Side-chain swaps in a minibinder against a Gemmatimonadota KANL3/Tex30 alpha/beta hydrolase-like domain-containing protein

Target sequence, possibly a single domain of the protein: MYVRIPVSHGHLEALLKEPAGSPRGVAVVCHPHPLHGGTMHTKAVYRSAQGLVEAGLITVRFNFRGVGTSTGSHDEGVGEREDVRAVIDWLEARHPHLPLVVGGFSFGSMVGLGVGAEDSRVDALLGLGLPVELDDRYDYGYLAEAGKPILVVQGEMDEFGSGESVARVLGALGDHITVVRVPDTDHYFEGGLDALRDAVRGYYESGPGSRVLLSV

Starting minibinder, 93 residues: KNPLGIDSDDLDYYLDLLEYLKEATKEGGIEIKEKDLKLIVEKEPDFKGRKEAVEFLIEFVKFEDGDSKDGKDFIKLLEKILKAVEKFEKEEQ

Computed backbone of the complex, before any changes:
Amino acid sequence: MYVRIPVSHGHLEALLKEPAGSPRGVAVVCHPHPLHGGTMHTKAVYRSAQGLVEAGLITVRFNFRGVGTSTGSHDEGVGEREDVRAVIDWLEARHPHLPLVVGGFSFGSMVGLGVGAEDSRVDALLGLGLPVELDDRYDYGYLAEAGKPILVVQGEMDEFGSGESVARVLGALGDHITVVRVPDTDHYFEGGLDALRDAVRGYYESGPGSRVLLSV
Amino acid sequence: KNPLGIDSDDLDYYLDLLEYLKEATKEGGIEIKEKDLKLIVEKEPDFKGRKEAVEFLIEFVKFEDGDSKDGKDFIKLLEKILKAVEKFEKEEQ
Repeated sequence: MYVRIPVSHGHLEALLKEPAGSPRGVAVVCHPHPLHGGTMHTKAVYRSAQGLVEAGLITVRFNFRGVGTSTGSHDEGVGEREDVRAVIDWLEARHPHLPLVVGGFSFGSMVGLGVGAEDSRVDALLGLGLPVELDDRYDYGYLAEAGKPILVVQGEMDEFGSGESVARVLGALGDHITVVRVPDTDHYFEGGLDALRDAVRGYYESGPGSRVLLSV
Repeated sequence: KNPLGIDSDDLDYYLDLLEYLKEATKEGGIEIKEKDLKLIVEKEPDFKGRKEAVEFLIEFVKFEDGDSKDGKDFIKLLEKILKAVEKFEKEEQ
């Protein structure tokens, strides 16, 4: 379902997908950097959202400010945090009693995890392709204190942070963080998109993430 | 069923892109016929939203999947759609 979500600069265009049965929660997945071709249609964003829907979550993908028909202009992760909050507000207004998952891919993980870790309305987090070696904006140390379950899905050969490197760095932050390493794939999950979807679905359907969702 | 003629395990992904395009341009009179997999631009007063949505998707698929066979085939479909949208806009001027 195509929707326009109100935000201070106008609107965000979004796609809402509903699960087949009674929803167990709601989710939003943030896309990667627009200057690197990132949109809500980025395959890793689509496939993770597919995994969330298959796990029983109402799932929103949206275009950040200045992407597609969304209003505003790209703001290097500052204004994009406001965009994530507007989507959370919109979901909470419609589903005030459903648990909420916030996630993102690459740049979208920096923005989405940053907002989601701080927001008490968010019950679980999802990180995809965390570019921990790219630059200083991608410091995820604050996740140690998030107090909510976190799934990280990382390509083993990710050029911006190997699966091994991310598993070591993020694993040291606490037992609430699960790192799934996808073999033989890169930052874009080429050849690994089915494994990415299955990891997301499994974590929320029956894995550690399922404990924060409704049992239906 | 493969209404796109694309022989791909990612058929559901390309169907999701076409659903986005249909919804983003529905006020524009663009429709995708399953049988023909073509947009028929019939009439609409606001053509800018339709053209921009098609152009946005073409540029995105070029970046995300432009080197693959399936991505190239889907871009050819989108370019046919863009040409139809552009022809319709010209006739309304």

The site centred on a target loop running from H36 to T42. Around it lay a helix bearing K43, Y46 and R47, strands carrying Y2, E13, L15, K17 and R61, and another loop at V67 to T69. The binder met it with two helices, offering Y13, D16, L17 and Y20 from the first and F56, F60, F63 and E64 from the second.

All structures and binding outcomes here were predicted from a modelled interface, and none was measured. Every swap was made in the binder, on the best design so far, called the reference.

Round 1, K43->E/D65->S, was predicted to weaken binding. The binder's own K43, on a strand, had no lasting contact with the target, whereas its loop residue D65 had formed a salt bridge with target K43. Losing that charge pair was a plausible cause, although the variant could not be placed reliably. The starting design remained the reference.

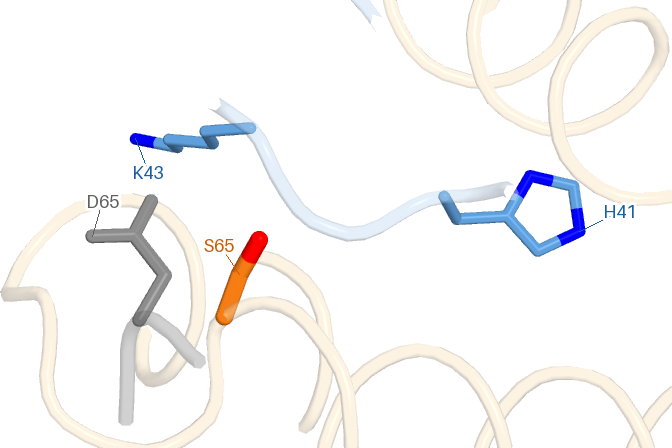
D65->S overlaid on the reference pose near target H41 and K43, with the old side chain gray, the new one orange and target residues blue. Dashes in these pictures mark polar contacts in a single prediction; the discussion ignores those that don't recur across predictions.

In round 2, Y13->M/L17->N, predicted affinity fell sharply. On the first helix, Y13 had hydrogen-bonded to the backbone of target H41 and rested against target K43 and Y46, while binder L17 lay against H41. Methionine lacks the tyrosine hydroxyl and asparagine offers little nonpolar surface, so either swap could have mattered. No dependable pose emerged.

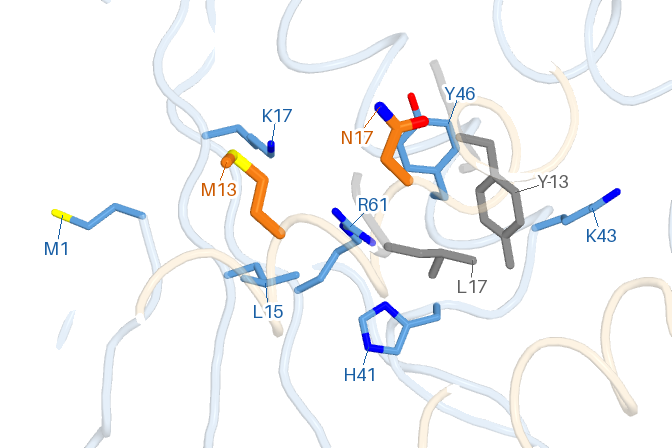
Y13->M/L17->N superimposed on the reference, with target H41, K43 and Y46.

Round 3 tried L17->N/Y20->K/F56->Y, and the modelled interface deteriorated badly, leaving the binding mode uncertain. Binder Y20 had spread its ring across target Y2, E13, L15, M40 and H41, with a hydrogen bond to E13. A flexible lysine would probably fill that space poorly, but its effect was inseparable from the added polarity at binder positions 17 and 56.

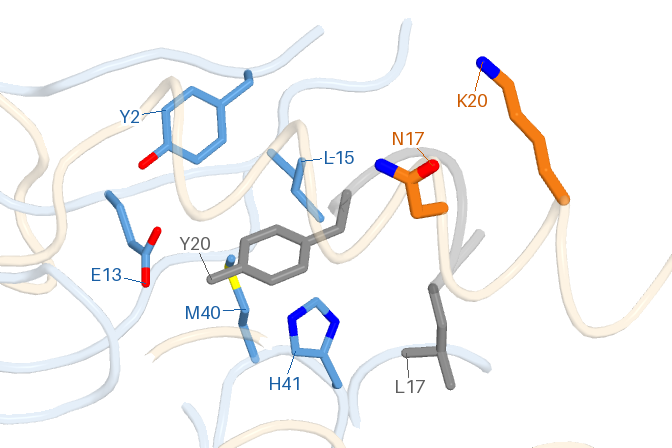
Y20->K/L17->N laid onto the reference pose among target Y2, E13, L15, M40 and H41.

D10->S/D12->R, in round 4, was predicted to be strongly deleterious. Binder D10, in a loop, had paired with target K43 and R47, while D12 on the first helix only grazed target Y46. Removing two acids and adding arginine near a basic patch probably spoiled the charge match, though the new contacts could not be resolved.

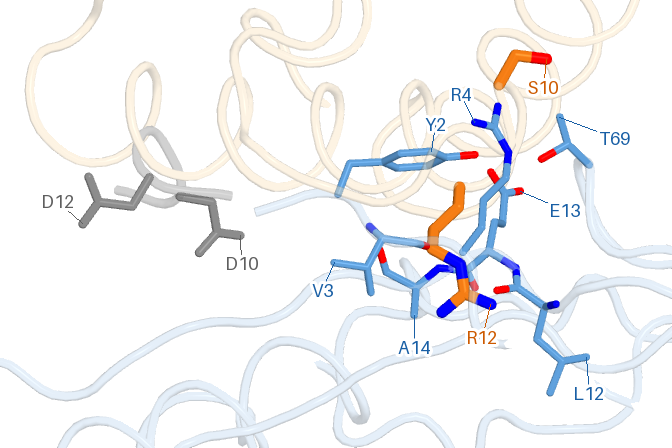
D10->S/D12->R overlaid on the reference pose, with target Y2, R4, E13 and T69 drawn.

Round 5, D16->Q/E27->W/L57->N, was predicted to impair binding. Binder D16 had formed salt bridges with target K17 and R61, which a neutral glutamine cannot reproduce. Binder E27 had no persistent partner and L57 merely brushed target H41. The lost charge at position 16 was thus the likeliest explanation, with no trustworthy pose to confirm it.

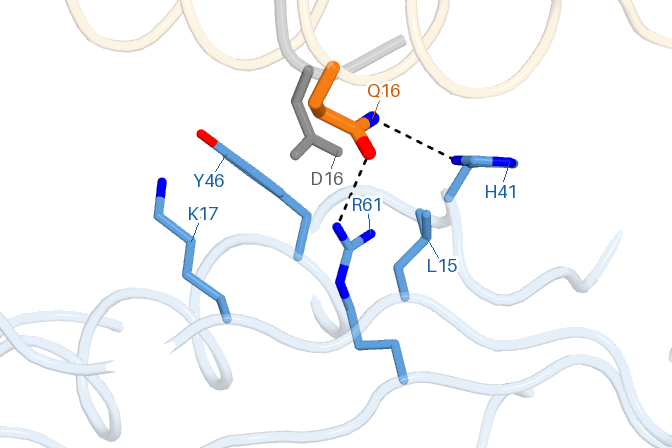
D16->Q beside target K17, Y46 and R61.

With D16->N/E64->K/D65->S in round 6, predicted affinity fell steeply. Three acids disappeared together: D16 opposite target K17 and R61, and E64 and D65 beside target K43. The new lysine may also have repelled that target lysine. The variant's placement was unclear, and no single swap could be blamed.

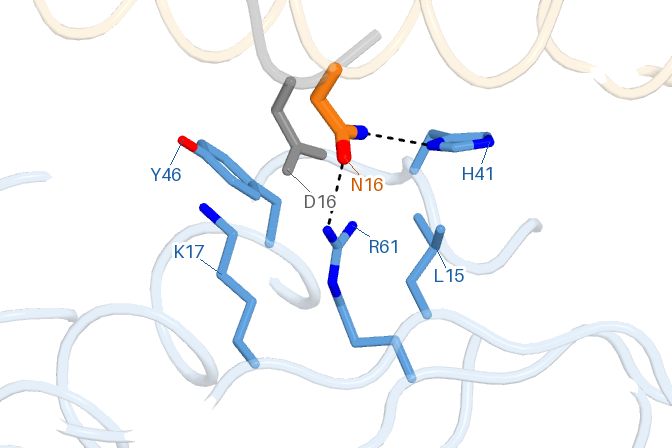
D16->N with target K17, H41, Y46 and R61.

Round 7 brought D12->V/F56->Q and was predicted to weaken binding greatly. F56, on the binder's second helix, had covered target T39, V67 and G68. A polar glutamine seemed a poor substitute for a flat ring on those loops, and valine removed an acid from the first helix. The model did not settle on a bound arrangement.

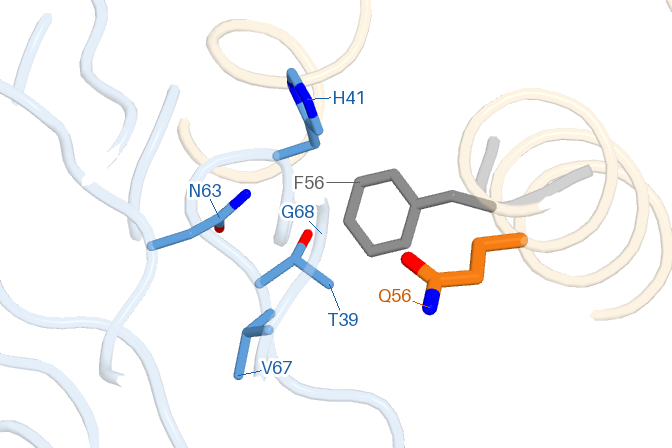
F56->Q superimposed on the reference near target T39, V67 and G68.

The modelled interface deteriorated in round 8, with D46->S/F56->E/F63->E. Binder D46 had not engaged the target steadily, but F63 had lain against target H36 and G37. Exchanging both phenylalanines for carboxylates, which are costly to bury, presumably sacrificed packing along the second helix. The geometry was too uncertain to check this.

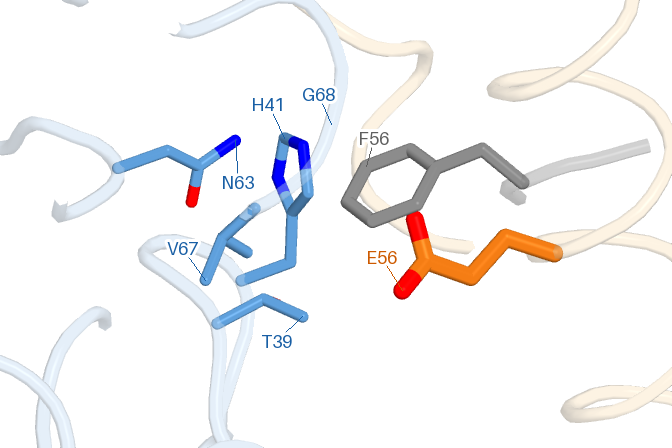
F56->E on the reference pose, with target T39, H41, V67 and G68.

Round 9, A53->S/F60->H, was predicted to improve binding. On the second helix, F60 had pressed against target T39, H41 and T42. Histidine kept a ring against T39 and H41 and added hydrogen bonds to T39 and the H41 backbone, suggesting a better match to this polar loop. Binder S53 only skimmed target T69, though its contribution was not isolated. Elsewhere, binder F56 gained contact with target H41, and binder D65 lost its packing against target K43. Both swaps entered the reference.

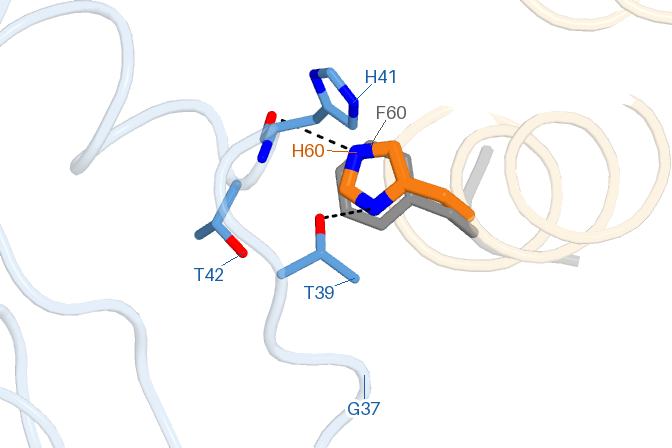
F60->H beside target G37, T39, H41 and T42.

In round 10, D16->Y/Y20->F/L57->S was predicted to be highly deleterious. The swaps removed the acid that paired with target K17 and R61, the hydroxyl available to target E13, and a leucine that now sat against target H41. Lacking a reliable pose, the result could not show whether the conservative Y20->F would have been tolerated alone.

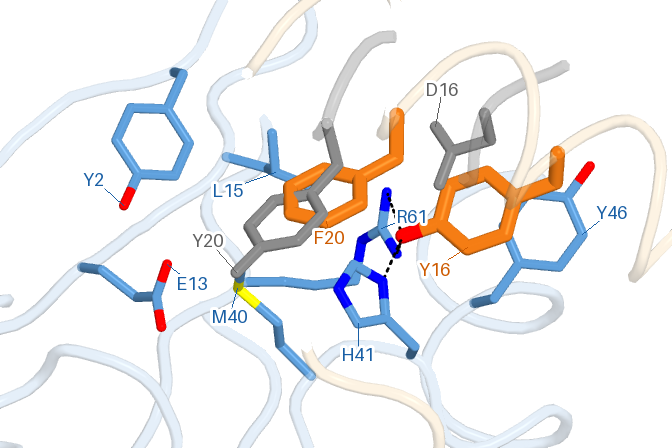
Y20->F/D16->Y among target Y2, E13, L15, Y46 and R61.

L17->D/E19->F/H60->S followed in round 11, and predicted affinity fell a long way. Aspartate put a charge where leucine had met target H41, and phenylalanine could not keep binder E19's salt bridge to target K17. Serine was probably too short to replace histidine against target T39 and H41. These remained inferences, since the complex was poorly defined.

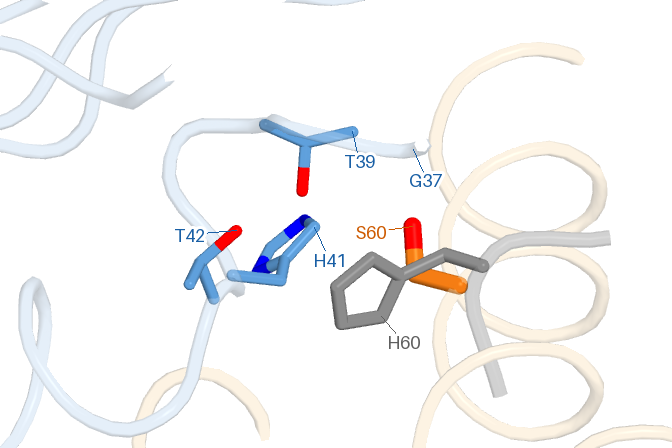
H60->S near target G37, T39, H41 and T42.

Round 12, L17->M/K38->N/P45->E, was predicted to be beneficial. M17 leaned on target H41 just as leucine had, while binder positions 38, in a strand, and 45, in a loop, made no sustained contact before or after. Flexible methionine may have fitted the histidine better, but the contacts did not explain the gain. All three swaps were carried forward.

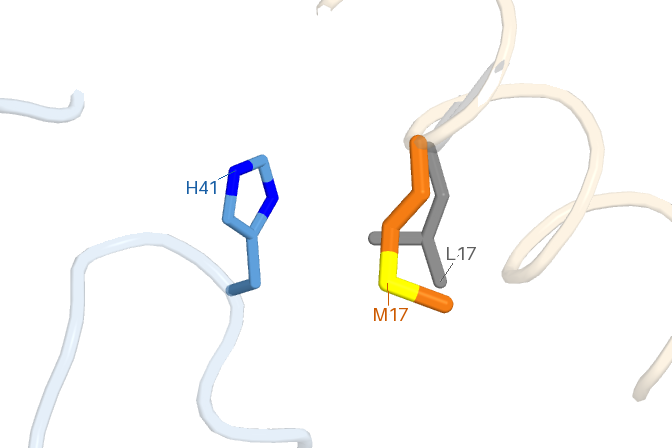
L17->M next to target H41.

Round 13 introduced E52->D/F56->V/D65->G, and the modelled interface deteriorated severely. Binder E52 had touched target T69, F56 had spanned target T39, H41, V67 and G68, and D65 had paired with target K43. Every replacement was smaller, so lost reach and a lost charge were reasonable suspects. No credible placement was found.

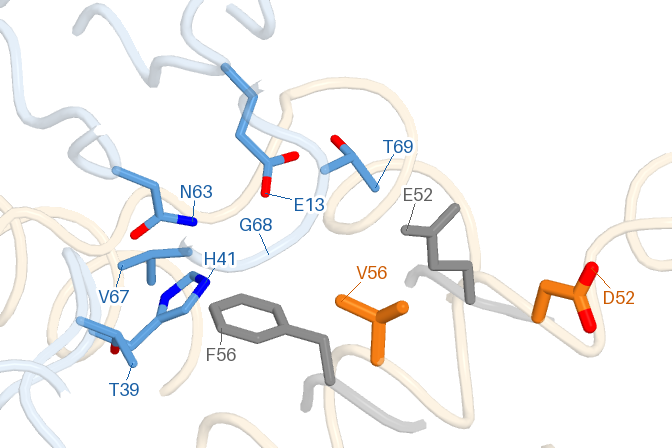
F56->V/E52->D overlaid on the reference near target T39, H41, V67, G68 and T69.

K43->E/F56->E/H60->E, in round 14, was predicted to impair binding heavily. Binder K43 still had no regular partner, but the two rings had sat a helical turn apart against target T39 and H41. Neighbouring glutamates would probably lose that packing and repel each other, although their actual positions remained undetermined.

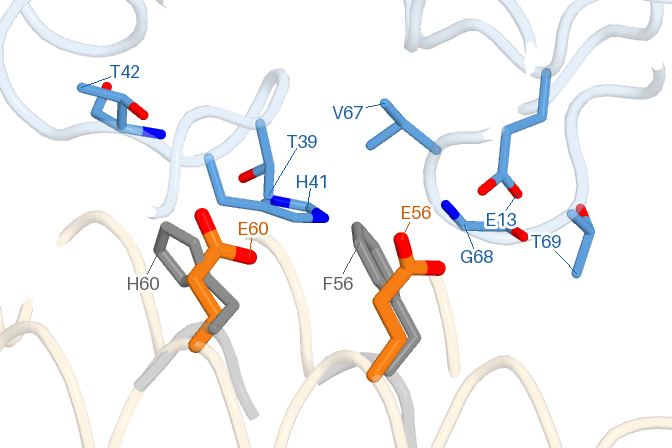
F56->E/H60->E laid onto the reference pose, with target T39, H41, T42 and V67.

Predicted affinity fell markedly with Y20->S/D65->S in round 15. Serine kept a hydroxyl at position 20 but lacked tyrosine's reach toward target E13 and its broad surface against target Y2, L15 and M40. The acid facing target K43 went too. Both losses may have contributed, and the variant had no convincing pose.

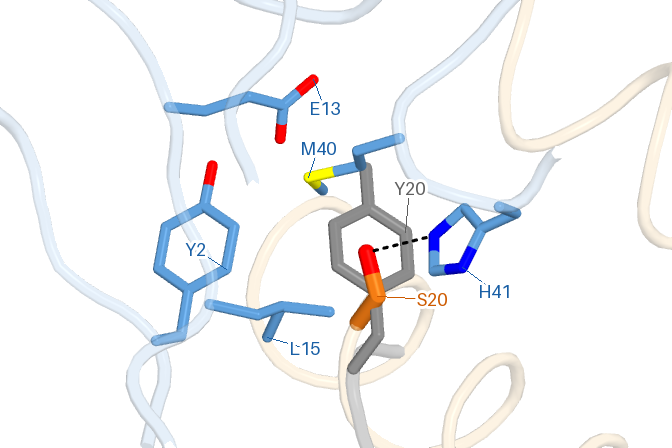
Y20->S among target Y2, E13, L15, M40 and H41.

Round 16, Y20->E/F63->L, was predicted to weaken binding substantially. Glutamate removed the ring at position 20 and would have brought a like charge toward target E13, while leucine replaced the ring resting on target G37. The bound geometry was again doubtful. Every replacement of binder Y20 had fared poorly, though always alongside other swaps.

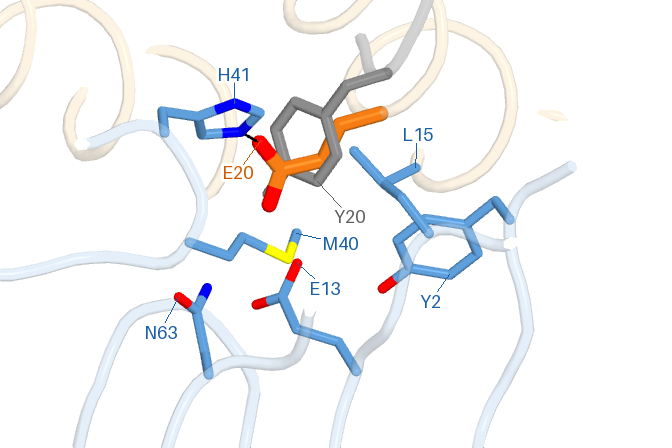
Y20->E with target Y2, E13, L15, M40 and H41.

Round 17, D10->Y/L15->E/V54->I, was predicted to strengthen binding greatly. By then binder D10 had lost its original salt bridges, and the tyrosine replacing it made only glancing contact with target R47. Binder positions 15 and 54, one on each helix, had no stable target contact before or after. The visible gain came at unchanged binder D12, which now packed against and hydrogen-bonded to target Y46 and formed a salt bridge with R47. The swaps may have acted indirectly by seating D12 better, but none could be credited alone. This variant became the reference.

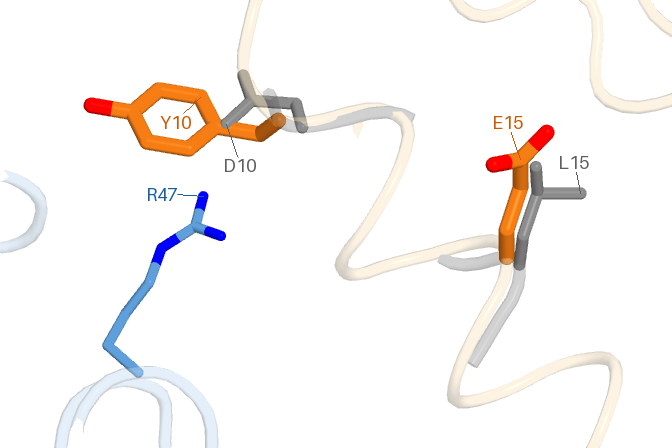
D10->Y/L15->E shown with target R47.

In round 18, D12->P/F56->L/H60->F, the modelled interface deteriorated sharply. Binder D12 had been hydrogen-bonded to target Y46 and Q50 and paired with R47; proline can do neither and may have distorted the helix. Leucine removed the ring at position 56, and phenylalanine lacked histidine's hydrogen-bonding atoms at 60. The variant could not be positioned with any certainty, and the reference stood.

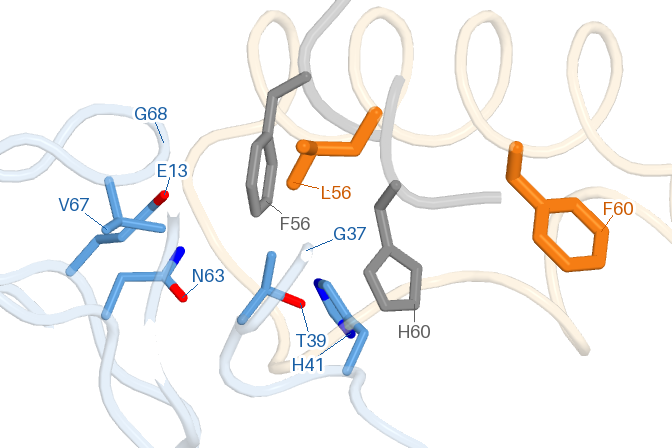
H60->F/F56->L superimposed on the reference near target T39, H41, V67 and G68.

The best design overall came from round 17: KNPLGIDSDYLDYYEDMLEYLKEATKEGGIEIKEKDLNLIVEKEEDFKGRKESIEFLIEHVKFEDGDSKDGKDFIKLLEKILKAVEKFEKEEQ

It carried D10->Y/L15->E/L17->M/K38->N/P45->E/A53->S/V54->I/F60->H. Its interface was modelled with confidence, and its predicted affinity was far above that of the start.

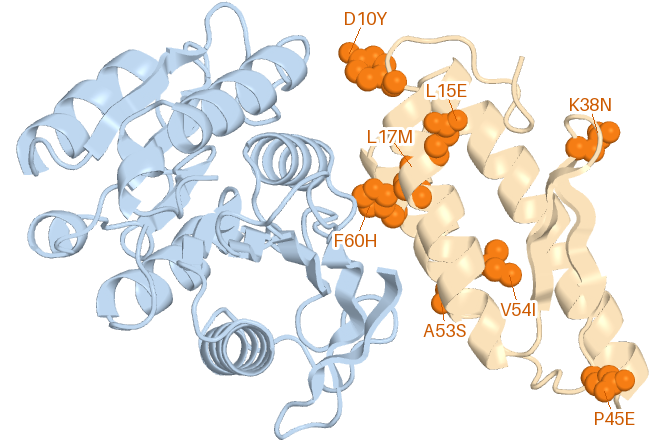
The whole final complex, with the target pale blue, the binder pale orange and side chains that differ from the start as orange spheres.

The predictions favored a binder that surrounded target H41 with rings and nonpolar side chains while hydrogen-bonding to its backbone. On the binder's first helix, that meant tyrosines at 13 and 20, the latter bonding to target E13, and a nonpolar residue such as methionine at 17. On the second, it meant phenylalanines at 56 and 63, leucine at 57, and histidine at 60, which both packed against and hydrogen-bonded to target T39 and H41.

Around that core they favored acids facing the target's basic residues: binder D12 toward R47, D16 toward K17 and R61, and E64 and D65 toward K43. They disfavored variants that neutralized or reversed those charges, put polar residues at 17 or 57, or traded the interface rings for small or charged side chains. Because every round combined swaps, these preferences were inferred from recurring patterns and contacts, without a test of any position alone.